Scientist: How does a binder grip a helical surface where leucines, isoleucine and alanines lie among charged and polar side chains? That is the problem at this site on a single-stranded DNA-binding protein from Actinomycetes.

The target is: MTATENIGVEELEAQVEGNEEVLDEGDVAADYLEELLDIADLDGDIDIEIRGGRTYISIVTDEDDVDLENLVGKDGEVLDALQELTRLAVLNATGERSRLILDIAGYRADRAEQLTKIAQDAIEGAKQSGEPVHLEPMSAYERKLVHDVIADAGLHSESEGESTRRHIVVSTLDS

The starting minibinder, 72 residues long, is: MVSEKEREEFEKKYKKKFKEKFGKSIEEIIKDEKDPELFEFYYMALVVLRDGGLYNYKLMDKFLEVIEKVKQ

Computed backbone of the complex, before any changes:
């Protein structure tokens, strides 16, 4: 066996074109979103990245005049809906549920920075007071990000409440 | 970008298309849907079309096509 171009070429072809019968969730999602953008007459570049086994799809534009803000909507409500509909399109095409994350115009990236800062402040508050800190309600995706930040800091967190009221409570590990 | 007249005309055609395909408006389907997963999908399509300002008939058809596959 050699790690030469012959073996590398076969692996590349299999991943790029040779998998005619295998649908990649990233490609399916990108094709769906490109068609959506075409139908809506919106300009946007689609970028696909796989991190930690999860597919991340970003719609961005270099043009100052393209209005992608409507696809984000108030508090990301439209973006969240588009993400779930895209996941459904992937499920229908591949037969498997997808955990893809869709971002548009950098909304989730900006929100993630904001949420990281909120989590860090809550961690400091819990350490200083010794009392649990309650955060504002946020989506399941956002709560997962905050839980990860808290866990990396060595503290405990739980989700409490229902539906739109569901929020994170940060405490020390002995709490 | 979309005038109030254009929005009203889109909503009329959109409701007509839903009624032709499903026998009900999307609002009625959402109200009556007992399957939580289908309810959520119809609601998400409504959010994108209405709240996203995407008054586009082809886009409506695209979302309904995907949702219809789940019902089968």
């Amino acid at each position: 066996m050699t790690a030469t171009e012959n073996i590398g070429v076969e692996e590349l072809e299999a991943q790029v074109e040779g998998n005619e019968e295998v649908l990649d969730e990233g490609d399916v999602a990108a094709d769906y979103l490109e068609e959506l953008l075409d139908i809506a007459d919106l300009d946007g570049d689609i970028d696909i990245e796989i991190r930690g086994g999860r597919t991340y799809i970003s719609i961005v534009t270099d043009e100052d005049d393209v209005d992608l803000e409507n696809l984000v909507g108030k508090d990301g409500e439209v973006l969240d809906a588009l993400q779930e509909l895209t996941r459904l399109a992937v499920l229908n095409a591949t037969g498997e549920r997808s955990r893809l994350i869709l971002d548009i115009a950098g909304y989730r990236a900006d929100r993630a920075e904001q949420l990281t800062k909120i989590a860090q402040d809550a961690i400091e508050g819990a350490k200083q007071s010794g009392e649990p800190v309650h955060l504002e309600p946020m989506s399941a995706y956002e709560r997962k990000l905050v839980h990860d930040v808290i866990a990396d800091a060595g503290l405990h967190s739980e989700s409490e409440g229902e539906s739109t009221r569901r929020h994170i409570v940060v405490s020390t590990l002995d709490s | 970008m979309v005038s109030e007249k254009e929005r009203e005309e889109f909503e009329k055609k959109y409701k007509k298309k839903f009624k032709e395909k499903f026998g009900k408006s999307i609002e009625e389907i959402i109200k009556d849907e007992k399957d939580p997963e289908l309810f959520e999908f119809y609601y998400m399509a409504l959010v994108v079309l209405r709240d996203g300002g995407l008054y586009n008939y082809k886009l409506m058809d695209k979302f309904l096509e995907v949702i219809e596959k789940v019902k089968q």

Colleague: It covers the nonpolar patch with helices 3 and 4 and the loop between them. All structures here are predicted, and every effect on binding is computed from them rather than measured.

Scientist: What happens with Lys62Phe/Val70Ala, both in helix 4?

Colleague: Predicted binding is greatly improved, and this becomes the parent sequence. Lys62 lay against target Tyr32, Glu35 and Ile39, forming a salt bridge with Glu35. Phe62 gives up the bridge, keeps those neighbors and adds target Leu36. Ala70 touches target Leu88, as valine did. A ring plausibly suits this largely nonpolar spot, though the two mutations share the credit.

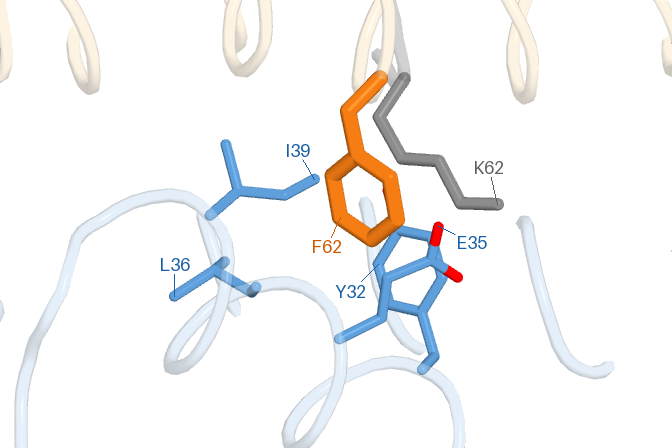
Lys62Phe beside target Tyr32, Glu35, Leu36 and Ile39, with the old side chain gray, the new one orange and target residues blue. Each close-up shows one of several predicted models, with close polar atoms joined by dashes; the text counts only contacts that most of the models share.

Scientist: And Glu4Lys/Tyr43Lys, in helices 1 and 3?

Colleague: The predicted effect is negative. Neither position has a steady target contact before or after, yet other binder residues lose touch with target Leu82, Glu84 and Leu85. The cause may be indirect, through charge or the binder's own packing.

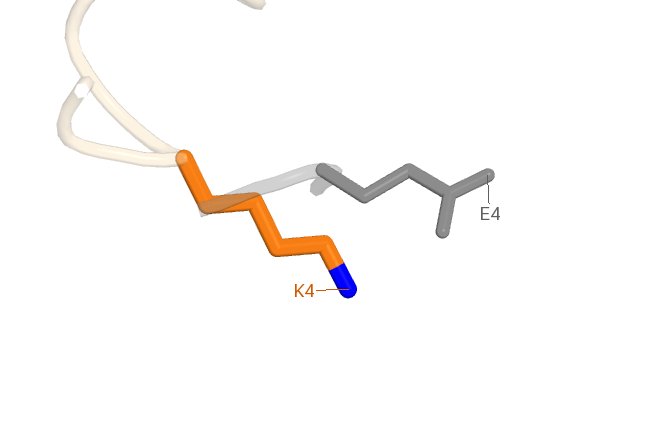
Glu4Lys, with the old binder laid onto the new pose and no target residue close enough to draw.

Scientist: What about Asn56Met/Phe63Tyr?

Colleague: That variant is far less likely to bind, by the model, which cannot place it reliably. In the parent sequence, loop residue Asn56 hydrogen-bonds to the backbone of target Ile39, and Phe63 in helix 4 rests on target Leu36, Leu82 and Leu85. Methionine lacks asparagine's amide, and tyrosine would bring a hydroxyl among leucines. Either could be costly.

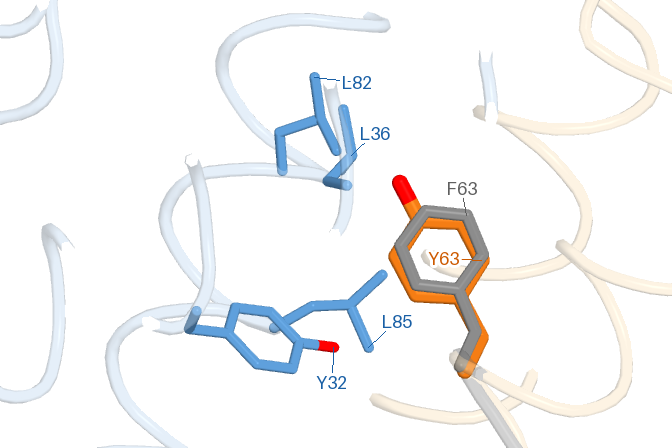
Phe63Tyr laid onto the earlier pose, with target Tyr32, Leu36, Leu82 and Leu85.

Scientist: How does Glu37Ala/Asn56Tyr fare?

Colleague: It is strongly disfavored by the calculation, and its position on the target is uncertain. Alanine cannot make the salt bridge from Glu37 in helix 3 to target Arg97, and bulky tyrosine is unlikely to reproduce the Asn56 hydrogen bond. This trial cannot separate the two.

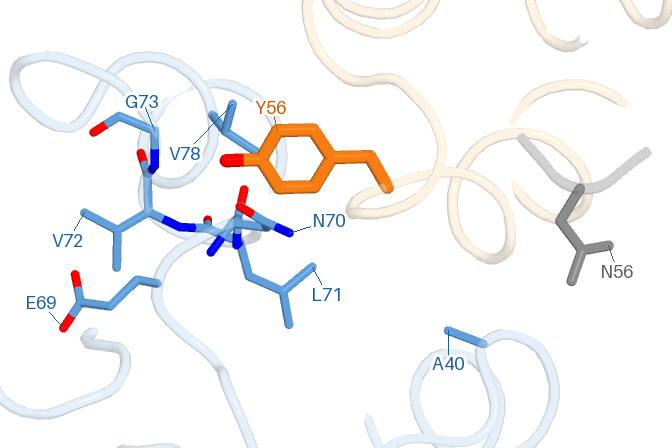
Asn56Tyr laid onto the earlier pose, near target Ala40, Glu69 through Gly73, and Val78.

Scientist: What does Leu54Phe/Phe62Gly do?

Colleague: Predicted binding is sharply reduced. In the binder's loop, Leu54 touched target Leu71, and Phe54 extends to Ala40, Leu42 and Asn70 as well. Gly62, however, loses all the ring's contacts. Glycine also tends to destabilize helices, so it is the likelier culprit.

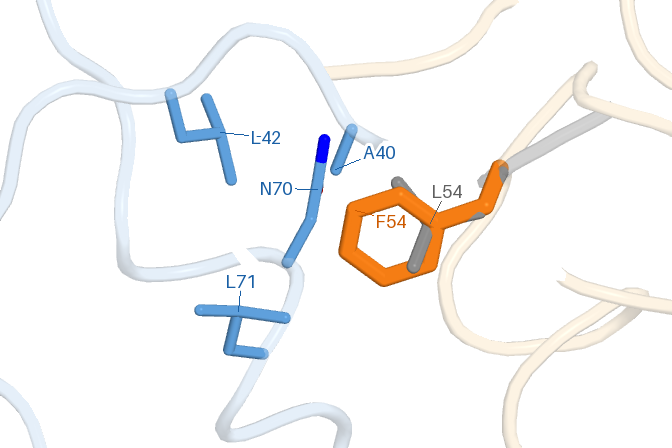
Leu54Phe with target Ala40, Leu42, Asn70 and Leu71.

Scientist: And Asn56Leu/Leu59Ile?

Colleague: We expect a weaker binder. Leu56 only grazes target Ile39 and Ala40, and the backbone hydrogen bond is gone. In helix 4, Ile59 keeps target Ile39 but trades Leu36 for Ala40. All three replacements of Asn56 so far accompany a setback, which suggests its amide matters, although each comes with a second mutation.

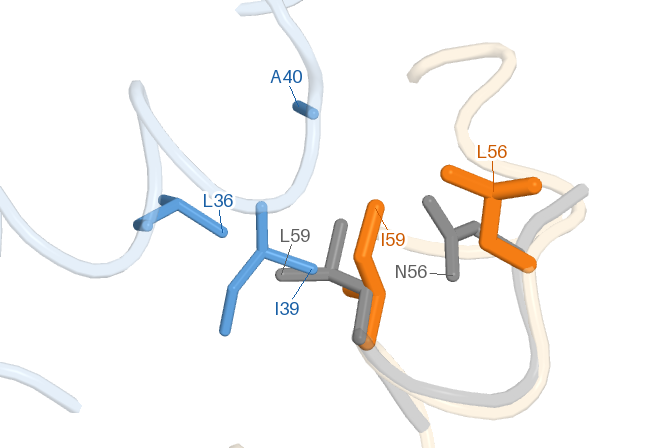
Leu59Ile and Asn56Leu with target Leu36, Ile39 and Ala40.

Scientist: What comes of Val48Ile/Phe63Ile?

Colleague: The calculation disfavors it. Ile48, in helix 3, keeps target Ala81 and Leu82 while exchanging Val78 for Leu85. Ile63 merely brushes target Tyr32 and Leu85, where phenylalanine sat against the leucine cluster. The shorter, branched side chain probably fills that space poorly.

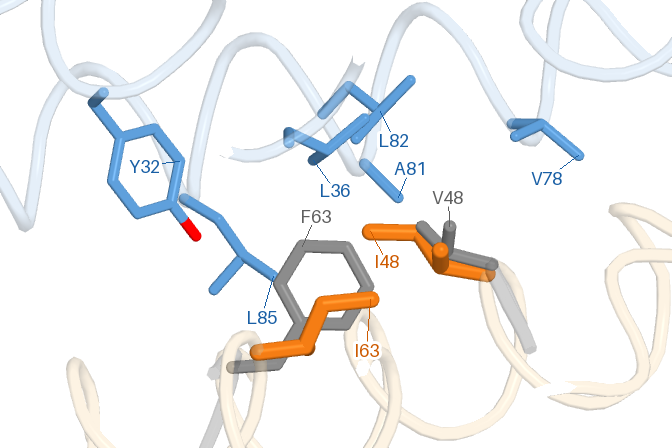
Val48Ile and Phe63Ile with target Tyr32, Leu36, Val78, Ala81, Leu82 and Leu85.

Scientist: How about Asp51His/Phe62Trp?

Colleague: Predicted binding is reduced. At the end of helix 3, Asp51 sat near the like charge of target Glu77, whereas His51 hydrogen-bonds to it. Trp62 has the same neighbors as phenylalanine. These contacts look no worse, so they leave the result unexplained.

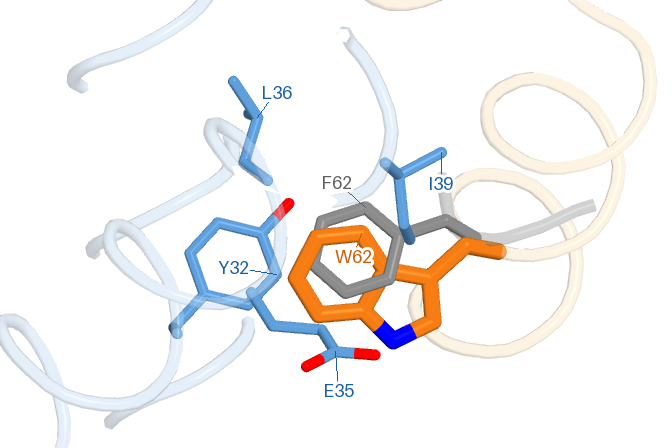
Phe62Trp with target Tyr32, Glu35, Leu36 and Ile39.

Scientist: What of Glu37Met/Met44Lys, both in helix 3?

Colleague: Predicted binding is essentially unchanged, and the parent sequence stays. Met37 loses the salt bridge to target Arg97, while Lys44 lies against target Ala81 and Glu84, as methionine did, presumably using its hydrocarbon stem. The bridge seems dispensable, unless the lysine compensates.

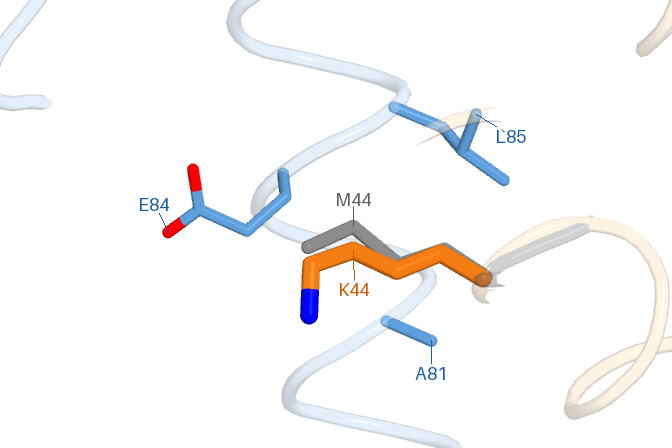
Met44Lys with target Ala81, Glu84 and Leu85.

Scientist: And Glu37Asp/Leu54Gln?

Colleague: The predicted effect is strongly negative. Asp37 preserves the bridge to target Arg97, but Gln54 leaves target Leu71 and only skims Asp67 and Asn70. Losing that nonpolar contact in the loop is the more plausible cause.

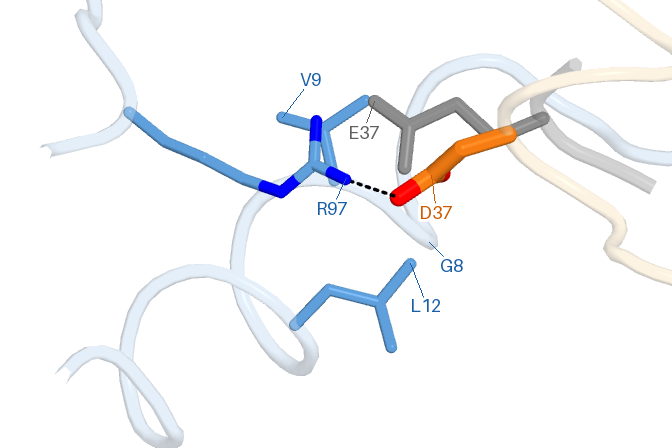
Glu37Asp, with the old binder laid onto the new pose, near target Gly8, Val9, Leu12 and Arg97.

Scientist: What happens with Phe62Pro/Val66Thr, in helix 4?

Colleague: The calculation favors it, making it the new parent sequence. Pro62 gives up the ring's packing and just grazes target Ile39. Thr66 keeps valine's contacts with target Tyr32, Leu88 and Ala89 and its backbone hydrogen bond to Asn92, and adds a hydrogen bond to Tyr32. Threonine offers valine's shape with a hydroxyl, which may outweigh the lost ring. Elsewhere, binder Ala45 reaches target Leu85 and binder Ala70's backbone bonds to Asn92, while some other packing is lost.

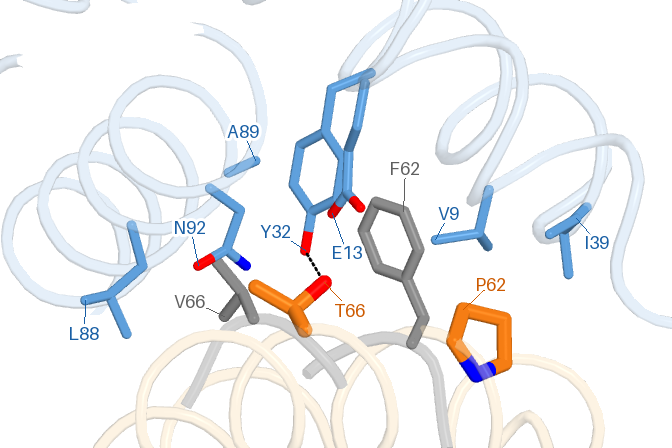
Val66Thr and Phe62Pro, with the old binder laid onto the new pose, near target Val9, Glu13, Tyr32, Ile39, Leu88, Ala89 and Asn92.

Scientist: What about Met44Val/Ala45Tyr, in helix 3?

Colleague: It is expected to be a much weaker binder. Position 44 shifts from target Glu84 to Ala81 and Leu85. Ala45 touched Leu85, but Tyr45 finds no steady partner. A large ring may not fit where a methyl group did, though valine, a poorer helix former than methionine, could contribute.

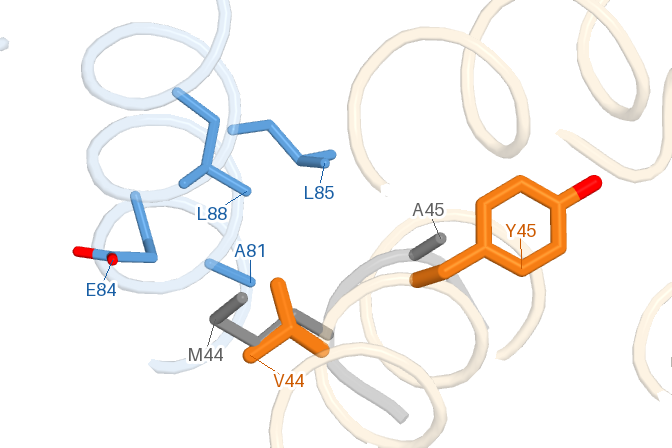
Met44Val and Ala45Tyr with target Ala81, Glu84, Leu85 and Leu88.

Scientist: And Phe41Asn/Pro62Phe?

Colleague: This one is more likely to bind, by the model, and takes over as the parent sequence. Asn41, in helix 3, still touches target Leu88. Phe62 regains target Tyr32, Glu35 and Leu36 and sits fully against Ile39, now with Thr66 in place. Restoring the ring and removing a proline from the helix probably help, but the asparagine's share is unknown.

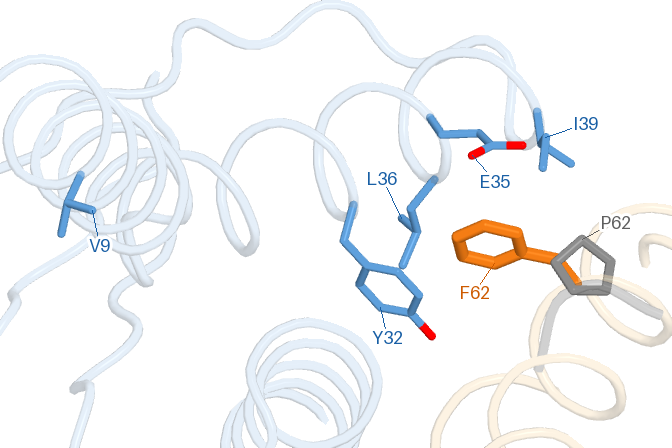
Pro62Phe with target Val9, Tyr32, Glu35, Leu36 and Ile39.

Scientist: What does Val47Ile/Lys58Val do?

Colleague: The predicted effect is about neutral, so neither is kept. Ile47 in helix 3 meets target Val78 and Ala81, just like valine. Val58 in helix 4 rests on target Ile39, which lysine hardly reached. The extra nonpolar contact brings no evident gain.

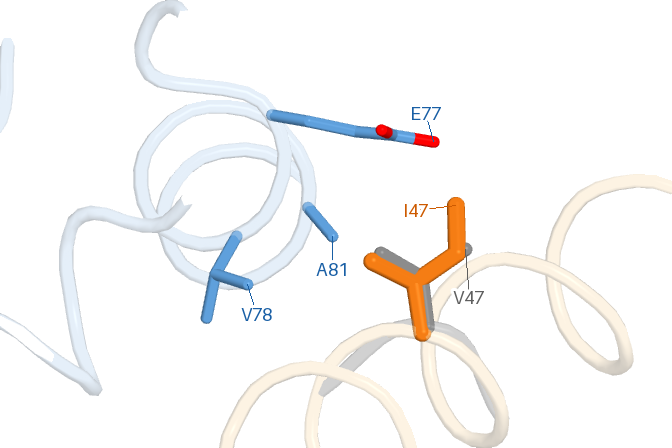
Val47Ile with target Glu77, Val78 and Ala81.

Scientist: How does Val48Ile/Leu54Phe fare?

Colleague: Predicted binding stays about the same, as does the parent sequence. Ile48 adds target Leu85 to valine's contacts, and Phe54 again spreads from target Leu71 to Ala40, Leu42 and Asn70. Their being tolerated here points toward Ile63 and Gly62 as the causes of the earlier setbacks, though the background differs.

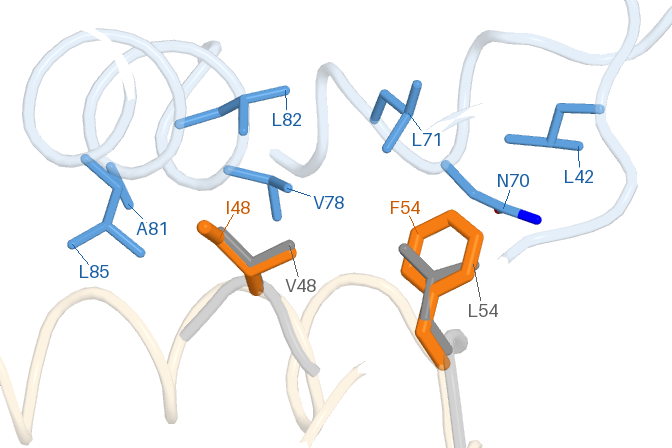
Val48Ile and Leu54Phe with target Leu42, Asn70, Leu71, Val78, Ala81, Leu82 and Leu85.

Scientist: Which design comes out best overall?

Colleague: The one carrying Phe41Asn/Lys62Phe/Val66Thr/Val70Ala. Its predicted binding is greatly improved over the start, and its interface is modelled with confidence.

Its sequence is: MVSEKEREEFEKKYKKKFKEKFGKSIEEIIKDEKDPELFENYYMALVVLRDGGLYNYKLMDFFLETIEKAKQ

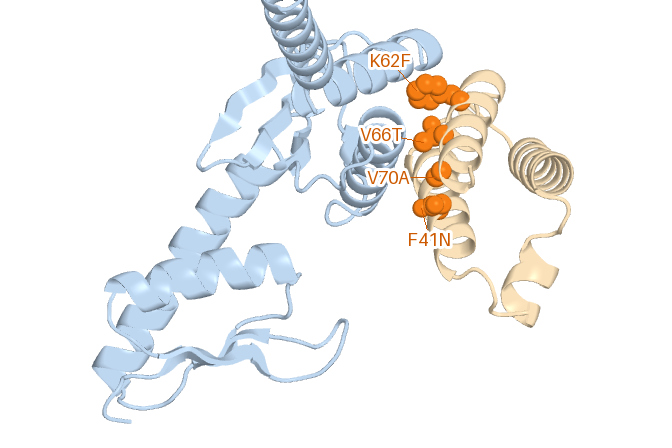
The final complex, with the target pale blue, the binder pale orange and side chains that differ from the start as orange spheres.

Scientist: So what does this target want from a binder?

Colleague: The predictions favor a nonpolar core with well-placed hydrogen bonds, bearing in mind that every mutation comes paired with another. On helix 4, that means Phe62 against target Tyr32, Leu36 and Ile39, Phe63 against Leu36 and Leu85, and Leu59 against Leu36 and Ile39. Thr66 supplies a hydroxyl for target Tyr32, and Ala70 suffices beside Leu88. In the loop, they favor Asn56 for the backbone of target Ile39 and a nonpolar residue at 54 for Leu71. On helix 3, they favor a small residue at 45 and accept valine or isoleucine at 47 and 48, over target Val78, Ala81 and Leu82.

The calculation disfavors designs that replace Asn56 or Phe63, or that carry glutamine at 54, glycine at 62 or tyrosine at 45. Salt bridges appear negotiable, and extra contacts alone do not ensure better predicted binding.